Engineer: How does a binder cover a surface where acidic side chains sit beside exposed phenylalanines? Carboxylates are costly to bury without polar partners, while aromatic rings prefer nonpolar company. The site belongs to a polymerase beta nucleotidyltransferase domain-containing protein from uncultured Candidatus Thioglobus sp., and the design is a 71-residue minibinder.

Target sequence: MRISPEMRQYFKSACQNVEDKAFLFGSRANDSKRGGDIDVFILSNKHYDSDTVRTIRAKFMQKFGWQKLDLINWTFDEKNTFKDLVMDEAIEL

Starting binder: QNNLTRAEQKLVLRFEAAARAQGIPRPGRRFKRIKNPEKLAAVVREIAERGGFSEEEIQILIRFFQRYASQ

In silico complex, binder last:
């Protein structure tokens, strides 16, 4: 896993409820290539509103500077094929 | 070929809007990470079917993203 302890803690603390879980996926989770986007999803019982997701992204940029962050919020129960594939490679933060 | 027609460009843009509406932003970059071409095709098909694309359009999109992911 290629993410700093500070970034890991940021995403854990960005979860809005105690049961919510944050995961890393994509190149930072699975390969050794330099750089690359930070791909994170948060699982929750209900979808976050758009203002919440926007705030998490904005505070990330303020704290860590320019890095491309792709942040997705899904519910625990929602089904889609992309989520299923991403879950197979994801690492819980 | 590496060149997209104008019609293919518009189709890809419509697909990206549909993917975003389905909670999957920036699908092109995300799809490059799906190494298995059959799994990639399944993801593209699901998004496009939910987005109301025709079977002909779905086949074009699958070929596009499979070529894109192989680069």
């Amino acid at each position: 896993m290629r993410i700093s302890p500070e970034m890991r803690q940021y995403f854990k603390s960005a979860c809005q409820n105690v049961e919510d879980k944050a995961f890393l996926f994509g190149s930072r989770a699975n390969d050794s290539k330099r750089g690359g986007d930070i791909d994170v999803f948060i699982l929750s019982n209900k979808h976050y509103d758009s203002d919440t997701v926007r705030t998490i992204r904005a505070k990330f940029m303020q704290k860590f500077g320019w890095q491309k962050l792709d942040l997705i919020n899904w519910t625990f129960d929602e089904k889609n094929t992309f989520k299923d594939l991403v879950m197979d490679e994801a690492i819980e933060l | 070929q590496n060149n997209l027609t104008r019609a293919e460009q518009k189709l890809v843009l419509r697909f990206e809007a549909a993917a975003r509406a389905q909670g999957i932003p920036r699908p092109g970059r995300r799809f490059k990470r799906i190494k298995n071409p059959e799994k990639l095709a399944a993801v593209v098909r699901e998004i496009a079917e939910r987005g109301g694309f025709s079977e002909e359009e779905i086949q074009i999109l699958i070929r596009f993203f499979q070529r894109y992911a192989s680069q």

Analyst: Every gain, loss or tie we discuss is a computed estimate, as is every structure, and none is measured. Each round is compared with the template, meaning the best design so far.

Engineer: Round 1 is p.Lys39Phe, in the binder's third helix. What does that lysine touch, and how does the substitution fare?

Analyst: The starting binder has no reliable placement on the target, so its contacts are unknown. The variant ranks worse and is no easier to place. It trades a charge for a ring, but no contact explains the decline.

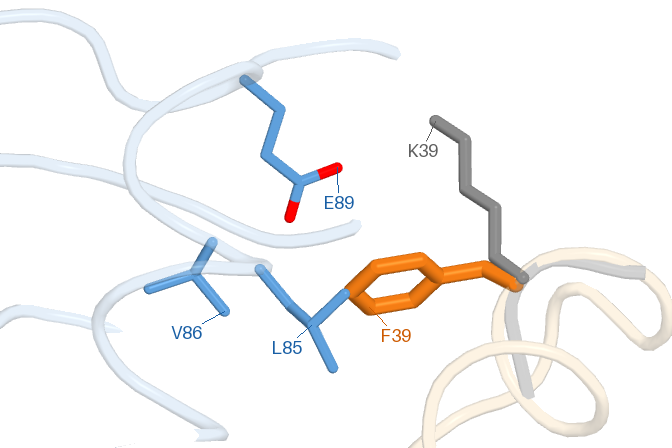
The p.Lys39Phe site near target Leu85, Val86 and Glu89, with the old binder laid onto the new pose, the old side chain gray, the new one orange and target residues blue. In every panel, a dashed line is a polar contact in that particular model; the text goes by what most predictions agree on, which may be fewer bonds.

Engineer: Round 2 is p.Gly23Leu/p.Glu46Leu, in a loop and helix 3 respectively. What happens?

Analyst: Neither original residue has known partners. The calculation disfavors the pair, and the pose stays uncertain. Losing glycine's flexibility or glutamate's polar end could matter, but their effects cannot be separated.

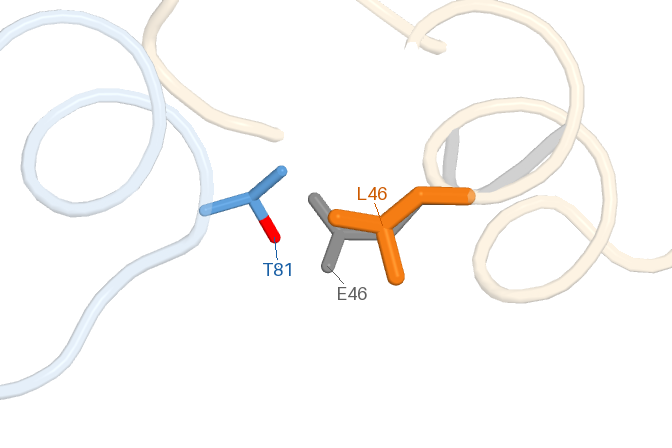
The p.Glu46Leu site beside target Thr81, with the old binder laid onto the new pose.

Engineer: What about p.Phe31Trp, in helix 2, for round 3?

Analyst: The phenylalanine's contacts are unresolved. With tryptophan the design is less likely to bind, by the model. The larger ring may be hard to accommodate, though without a dependable pose that is a guess.

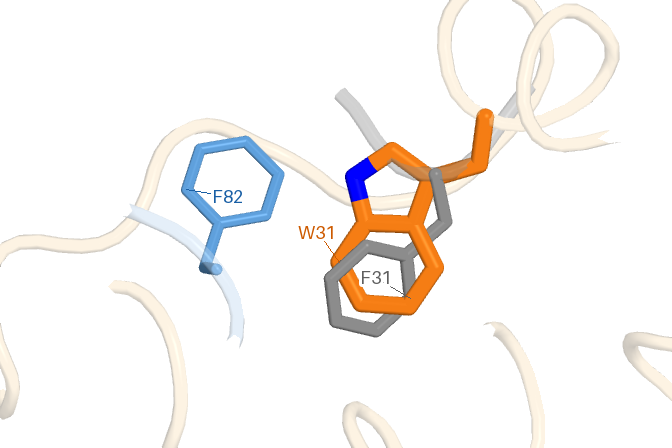
The p.Phe31Trp substitution with target Phe82.

Engineer: Round 4 puts a large aromatic into helix 3 with p.Val43Tyr.

Analyst: I cannot assign the valine any partners in the starting design. Tyrosine ranks worse, and the complex remains too uncertain to show why.

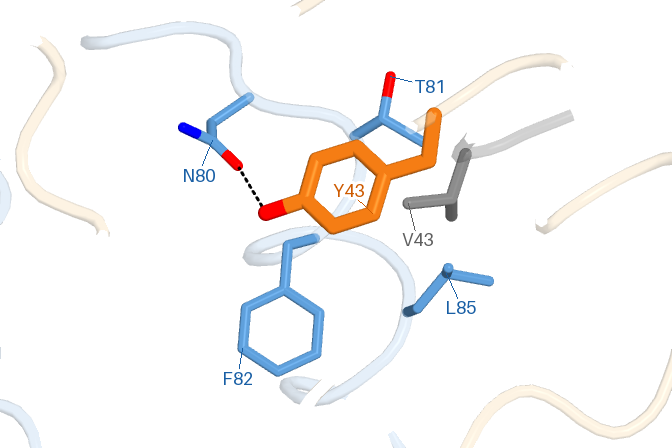
The p.Val43Tyr substitution with target Asn80, Thr81, Phe82 and Leu85.

Engineer: And p.Arg50Tyr, farther along that helix, in round 5?

Analyst: Where the arginine reaches is likewise unknown. This substitution is disfavored by the calculation. It removes a long, positively charged side chain, but there is no trustworthy interface against which to interpret that.

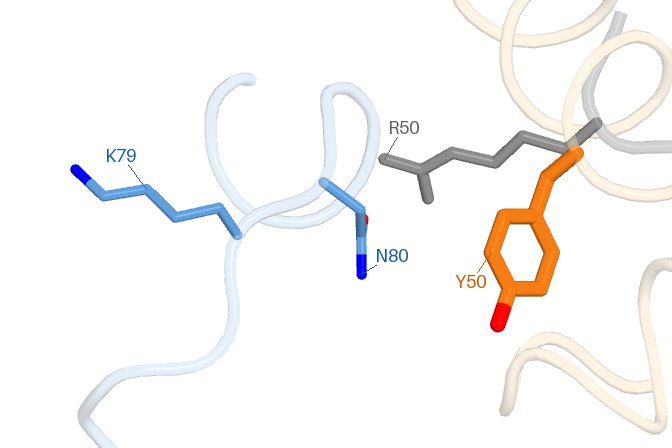
The p.Arg50Tyr substitution with target Lys79 and Asn80.

Engineer: Round 6 combines loop and helix 2 substitutions, p.Arg26Lys/p.Arg33Leu. How does that compare?

Analyst: Neither arginine has established contacts yet. The pair ranks about level with the template and is not kept. It does settle into a defined pose, with binder Lys26 forming a salt bridge to target Asp70, and binder Leu33 lying against target Phe25 and Gly26. Plausible contacts alone evidently do not ensure a better rank.

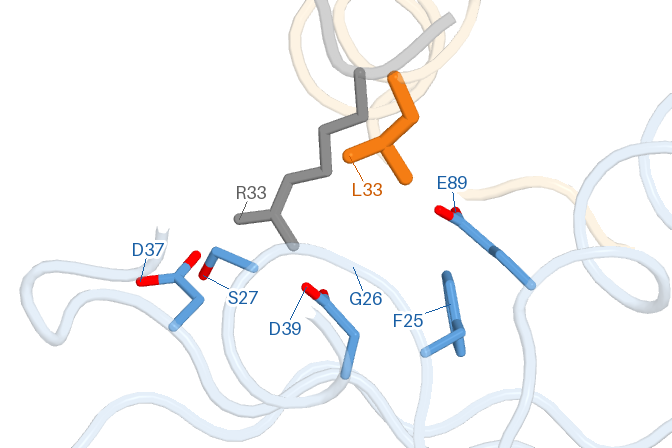
The p.Arg33Leu substitution with target Phe25, Gly26, Ser27, Asp37, Asp39 and Glu89.

Engineer: Round 7 is p.Phe31Asp, in helix 2. What does an acid do there?

Analyst: The template is still the starting design, so this phenylalanine's partners remain unclear. The model rates the aspartate variant less likely to bind and cannot place it reliably. Aspartate removes nonpolar surface and is a poor helix former, either of which might contribute.

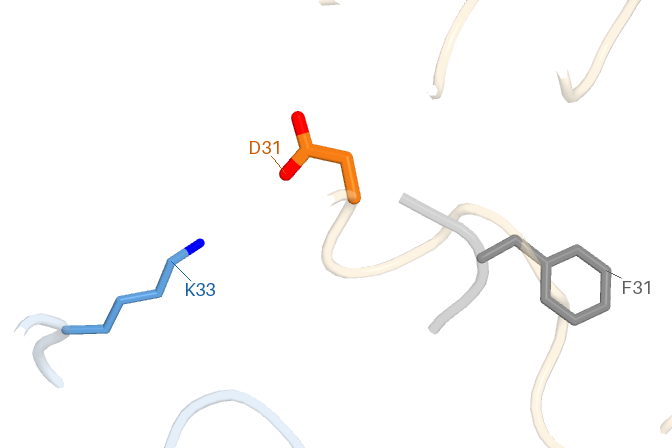
The p.Phe31Asp site near target Lys33, with the old binder laid onto the new pose.

Engineer: How about the loop substitution p.Gly23Gln in round 8?

Analyst: The glycine has no assignable contacts. The ranking is essentially unchanged, so the template stays. Placement is still doubtful, but the tie suggests that glycine is not indispensable here.

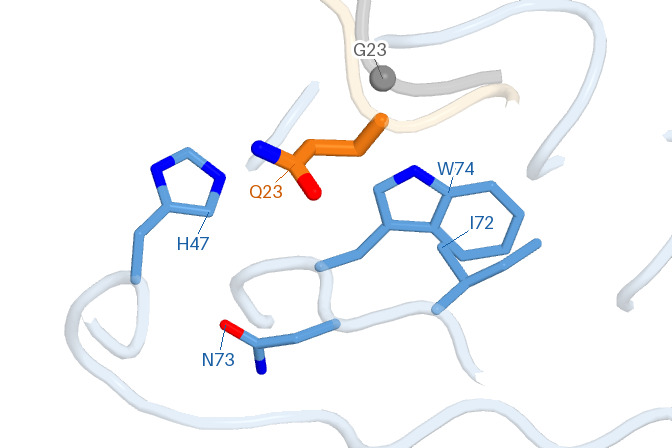
The p.Gly23Gln substitution with target His47, Ile72, Asn73 and Trp74.

Engineer: Round 9 changes the loop and helix 2 together, with p.Arg26Tyr/p.Phe31Ile.

Analyst: Again the original contacts are unknown. The combination ranks worse and yields no clear pose, so neither substitution can take the blame alone. Every variant replacing binder Phe31 has now lost ground, which suggests that its particular shape suits the position.

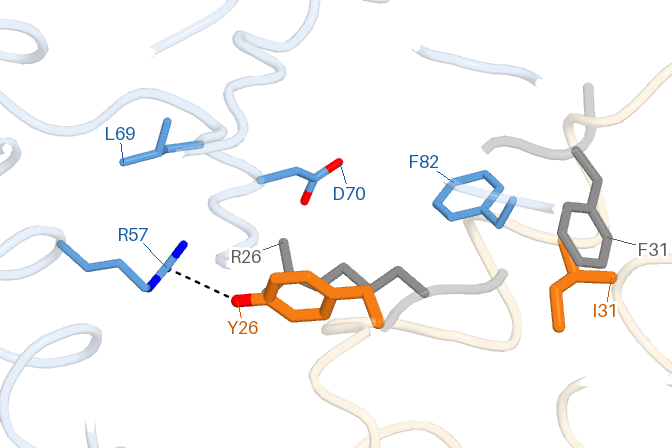
The p.Arg26Tyr/p.Phe31Ile substitutions with target Arg57, Leu69, Asp70 and Phe82.

Engineer: Round 10 adds a methyl group to helix 3 through p.Gly51Ala. What follows?

Analyst: This glycine has no known target partner either. The calculation favors alanine, and the variant becomes the template. The binder now has a defined pose, yet its Ala51 makes no consistent contact with the target. Alanine supports a helix better than glycine does, so I infer an indirect benefit from a steadier fold.

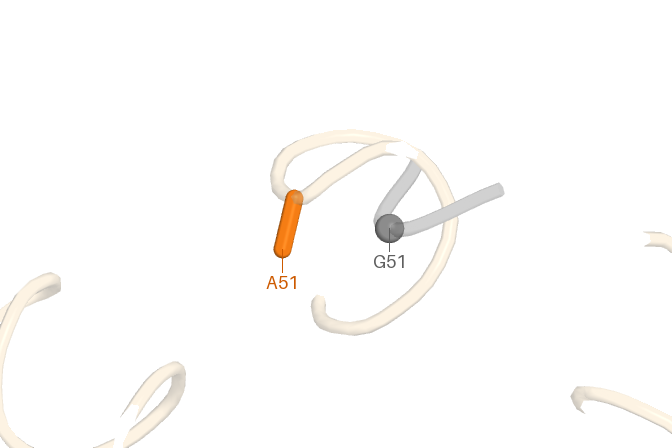
The p.Gly51Ala substitution, with no target residue close enough to be drawn.

Engineer: With that alanine in place, round 11 is p.Arg30Lys in helix 2. What is the arginine doing?

Analyst: It rests against target Phe25 and Phe82 and forms a salt bridge with target Asp39. Lysine ranks far better and is carried forward. It keeps those contacts and adds both packing and a salt bridge with target Asp70. The charge is the same, so geometry is the likely reason: a compact ammonium group may fit between the carboxylates better than arginine's broad, flat end.

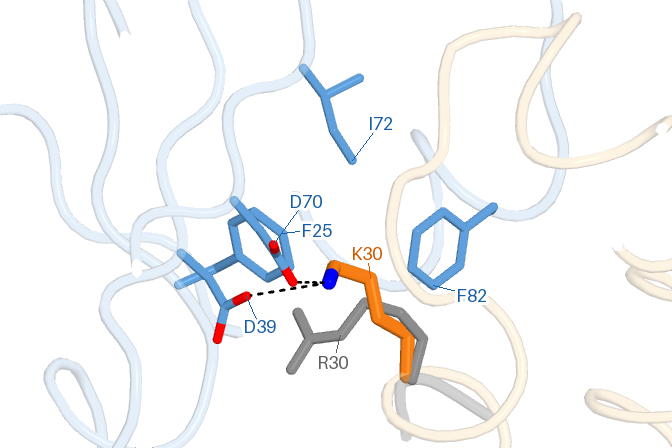
The p.Arg30Lys substitution with target Phe25, Asp39, Asp70, Ile72 and Phe82.

Engineer: Round 12 takes p.Arg26Tyr on its own. How does the loop respond?

Analyst: In the template, binder Arg26 forms salt bridges with target Asp37 and Asp70 and lies against target Asp37 and Lys68, despite the lysine's like charge. The variant is far less likely to bind, by the model. Tyrosine merely touches target Asp70. Losing the salt bridges probably outweighs any relief from repulsion.

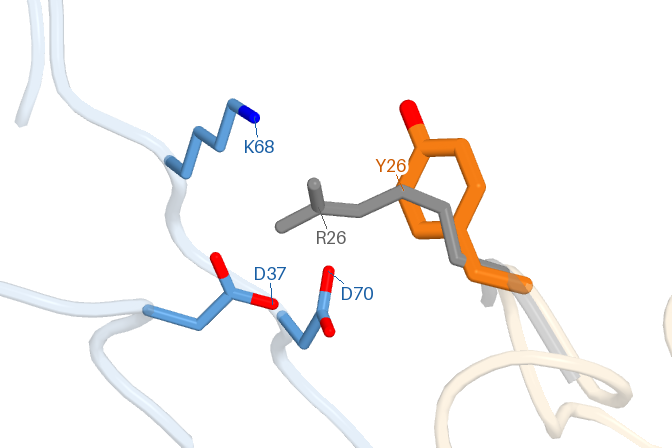
The p.Arg26Tyr substitution with target Asp37, Lys68 and Asp70.

Engineer: And p.Arg26Leu at the same position in round 13?

Analyst: It replaces the same arginine, paired with target Asp37 and Asp70. The calculation strongly disfavors it, and the binder loses its defined placement. Leucine cannot compensate nearby carboxylates. Together with the tyrosine result, this suggests that the position needs positive charge.

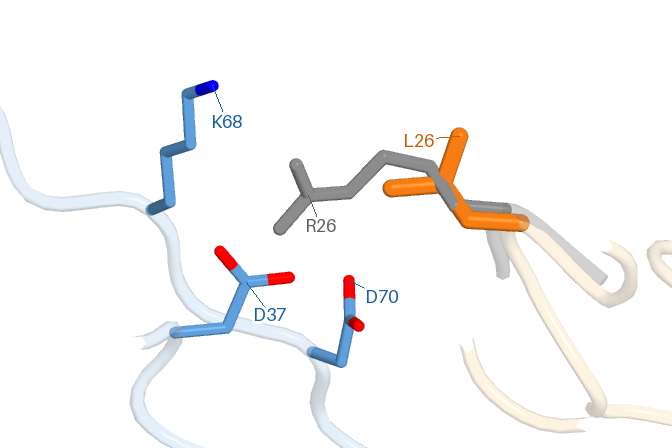
The p.Arg26Leu substitution with target Asp37, Lys68 and Asp70.

Engineer: Round 14 is p.Glu46Ile, in helix 3. What does the glutamate contact?

Analyst: It sits against target Thr81 and hydrogen-bonds to both its side chain and its backbone. Isoleucine ranks far worse, leaving no dependable pose. Its side chain cannot accept hydrogen bonds, so the substitution probably removes an anchor for this helix.

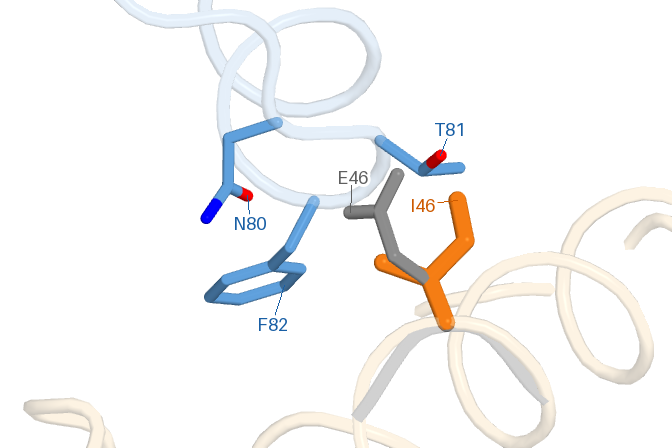
The p.Glu46Ile variant laid onto the earlier design's pose, with target Asn80, Thr81 and Phe82.

Engineer: In round 15, p.Lys30Phe puts a ring on helix 2 near the target's phenylalanines. How does it do?

Analyst: Binder Lys30 contacts target Phe25, Asp70 and Phe82 and pairs its charge with target Asp39 and Asp70. Phenylalanine is disfavored by the calculation. The ring touches all those residues plus target Ile72, but the salt bridges disappear, and binder Ile34 loses contact with target Phe82. It likely covers the acids without offering them a polar partner.

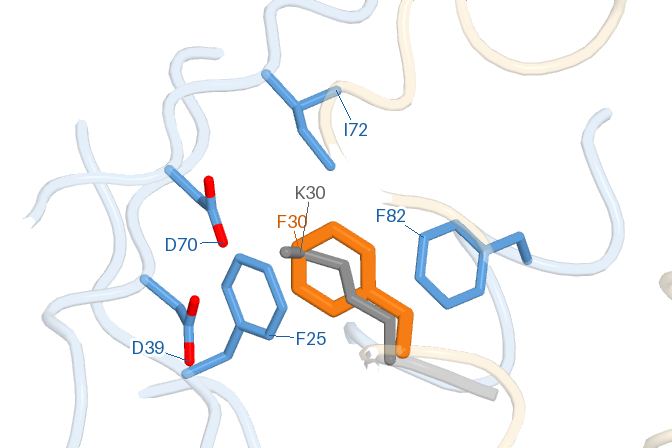
The p.Lys30Phe substitution with target Phe25, Asp39, Asp70, Ile72 and Phe82.

Engineer: Round 16 shortens a helix 3 side chain with p.Glu46Asp.

Analyst: That is the glutamate hydrogen-bonded to the side chain and backbone of target Thr81. The model finds the variant about as likely to bind, so the template keeps glutamate. Aspartate retains the packing and the backbone bond but loses the side-chain bond. Meanwhile binder Arg33 swaps its salt bridge from target Glu89 to Asp39 and leaves target Gly26. Set beside the isoleucine result, this suggests that the backbone bond is the more important one.

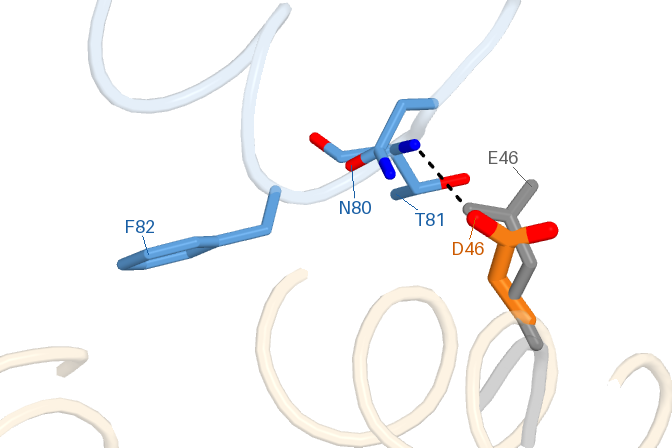
The p.Glu46Asp substitution with target Asn80, Thr81 and Phe82.

Engineer: Round 17 exchanges isomers in the loop, p.Ile24Leu. What is the result?

Analyst: Binder Ile24 leans on target Phe82. With leucine, the design ranks far worse. The new side chain meets target Trp74 instead, and binder Pro25 takes up contact with target Phe82. Binder Arg26 loses its salt bridges to target Asp37 and Asp70 and its contact with target Lys68. Binder Arg29 comes near that lysine's like charge, while binder Lys30 gains a bridge to target Asp37. Moving a branch point apparently shifts the loop and disturbs its charge pairing.

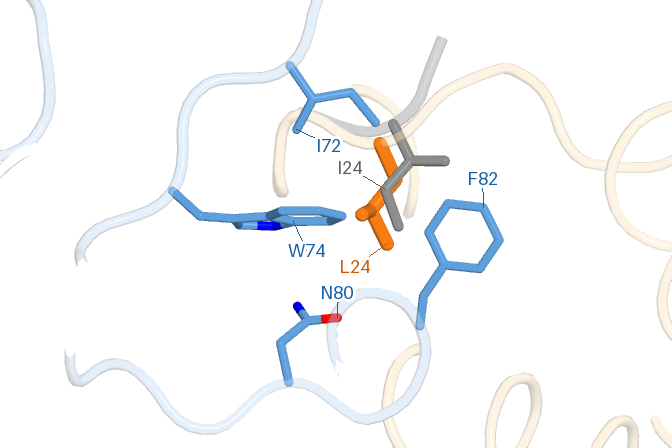
The p.Ile24Leu substitution with target Ile72, Trp74, Asn80 and Phe82.

Engineer: Round 18 is p.Lys30His/p.Arg67Gln, in helices 2 and 4. How does it compare?

Analyst: Binder Lys30 bridges target Asp39 and Asp70 beside target Phe25 and Phe82, whereas binder Arg67 has no lasting target contact. The pair is favored by the calculation and becomes the template. Binder His30 touches the same residues, with a hydrogen bond to target Asp70 in place of the salt bridges. Binder Gln67 also lacks a steady partner. Histidine may combine ring packing with the polar contact that phenylalanine cannot make, but neither substitution is tested alone, so the credit stays unassigned.

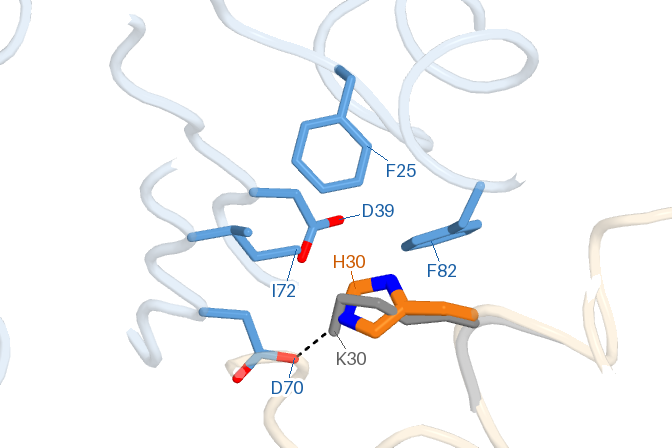
The p.Lys30His substitution with target Phe25, Asp39, Asp70, Ile72 and Phe82.

Engineer: Which design comes out best overall?

Analyst: The one carrying p.Arg30His/p.Gly51Ala/p.Arg67Gln relative to the start. It ranks far better than the starting binder, and its interface is predicted with confidence.

Final binder: QNNLTRAEQKLVLRFEAAARAQGIPRPGRHFKRIKNPEKLAAVVREIAERAGFSEEEIQILIRFFQQYASQ

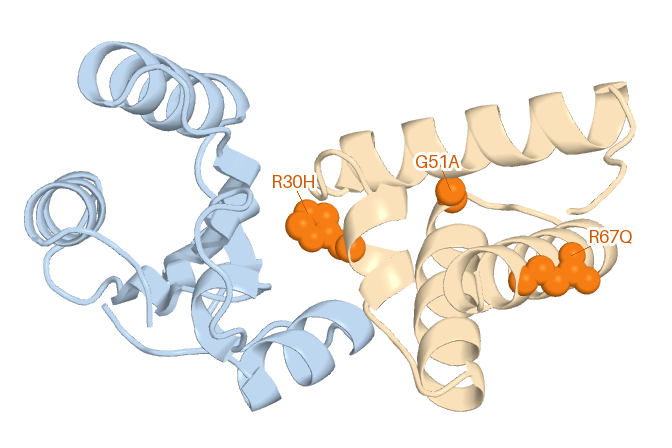
The whole final complex, with the target pale blue, the binder pale orange and the side chains that differ from the start shown as orange spheres.

Engineer: So what does this target want from a binder?

Analyst: The predictions favor positive charges facing the target's acids. Binder Arg26 pairs with target Asp37 and Asp70, binder Arg29 with target Asp37, Asp39 and Asp70, and binder Arg33 with target Asp31 and Glu89. Of these, Arg26 has the clearest support from substitutions. At binder position 30, where acids meet rings, they favor a side chain such as lysine or histidine that fits against target Phe25 and Phe82 while giving target Asp70 a polar partner.

They also favor nonpolar cover for target Phe82, supplied by binder Ile24, Phe31, Ile34 and Val43. Nearby, binder Pro25 meets target Asp70 and Ile72, and binder Ile34 and Lys39 meet target Leu85. On helix 3 they favor a carboxylate at position 46 for the backbone of target Thr81, and alanine over glycine at position 51, while binder Arg50 hydrogen-bonds to the backbone of target Lys79.

By these predictions, the things to avoid are uncharged replacements for binder Arg26, purely nonpolar side chains at binder positions 30 and 46, and reshaping binder Phe31 or Ile24, even by as little as turning that isoleucine into leucine.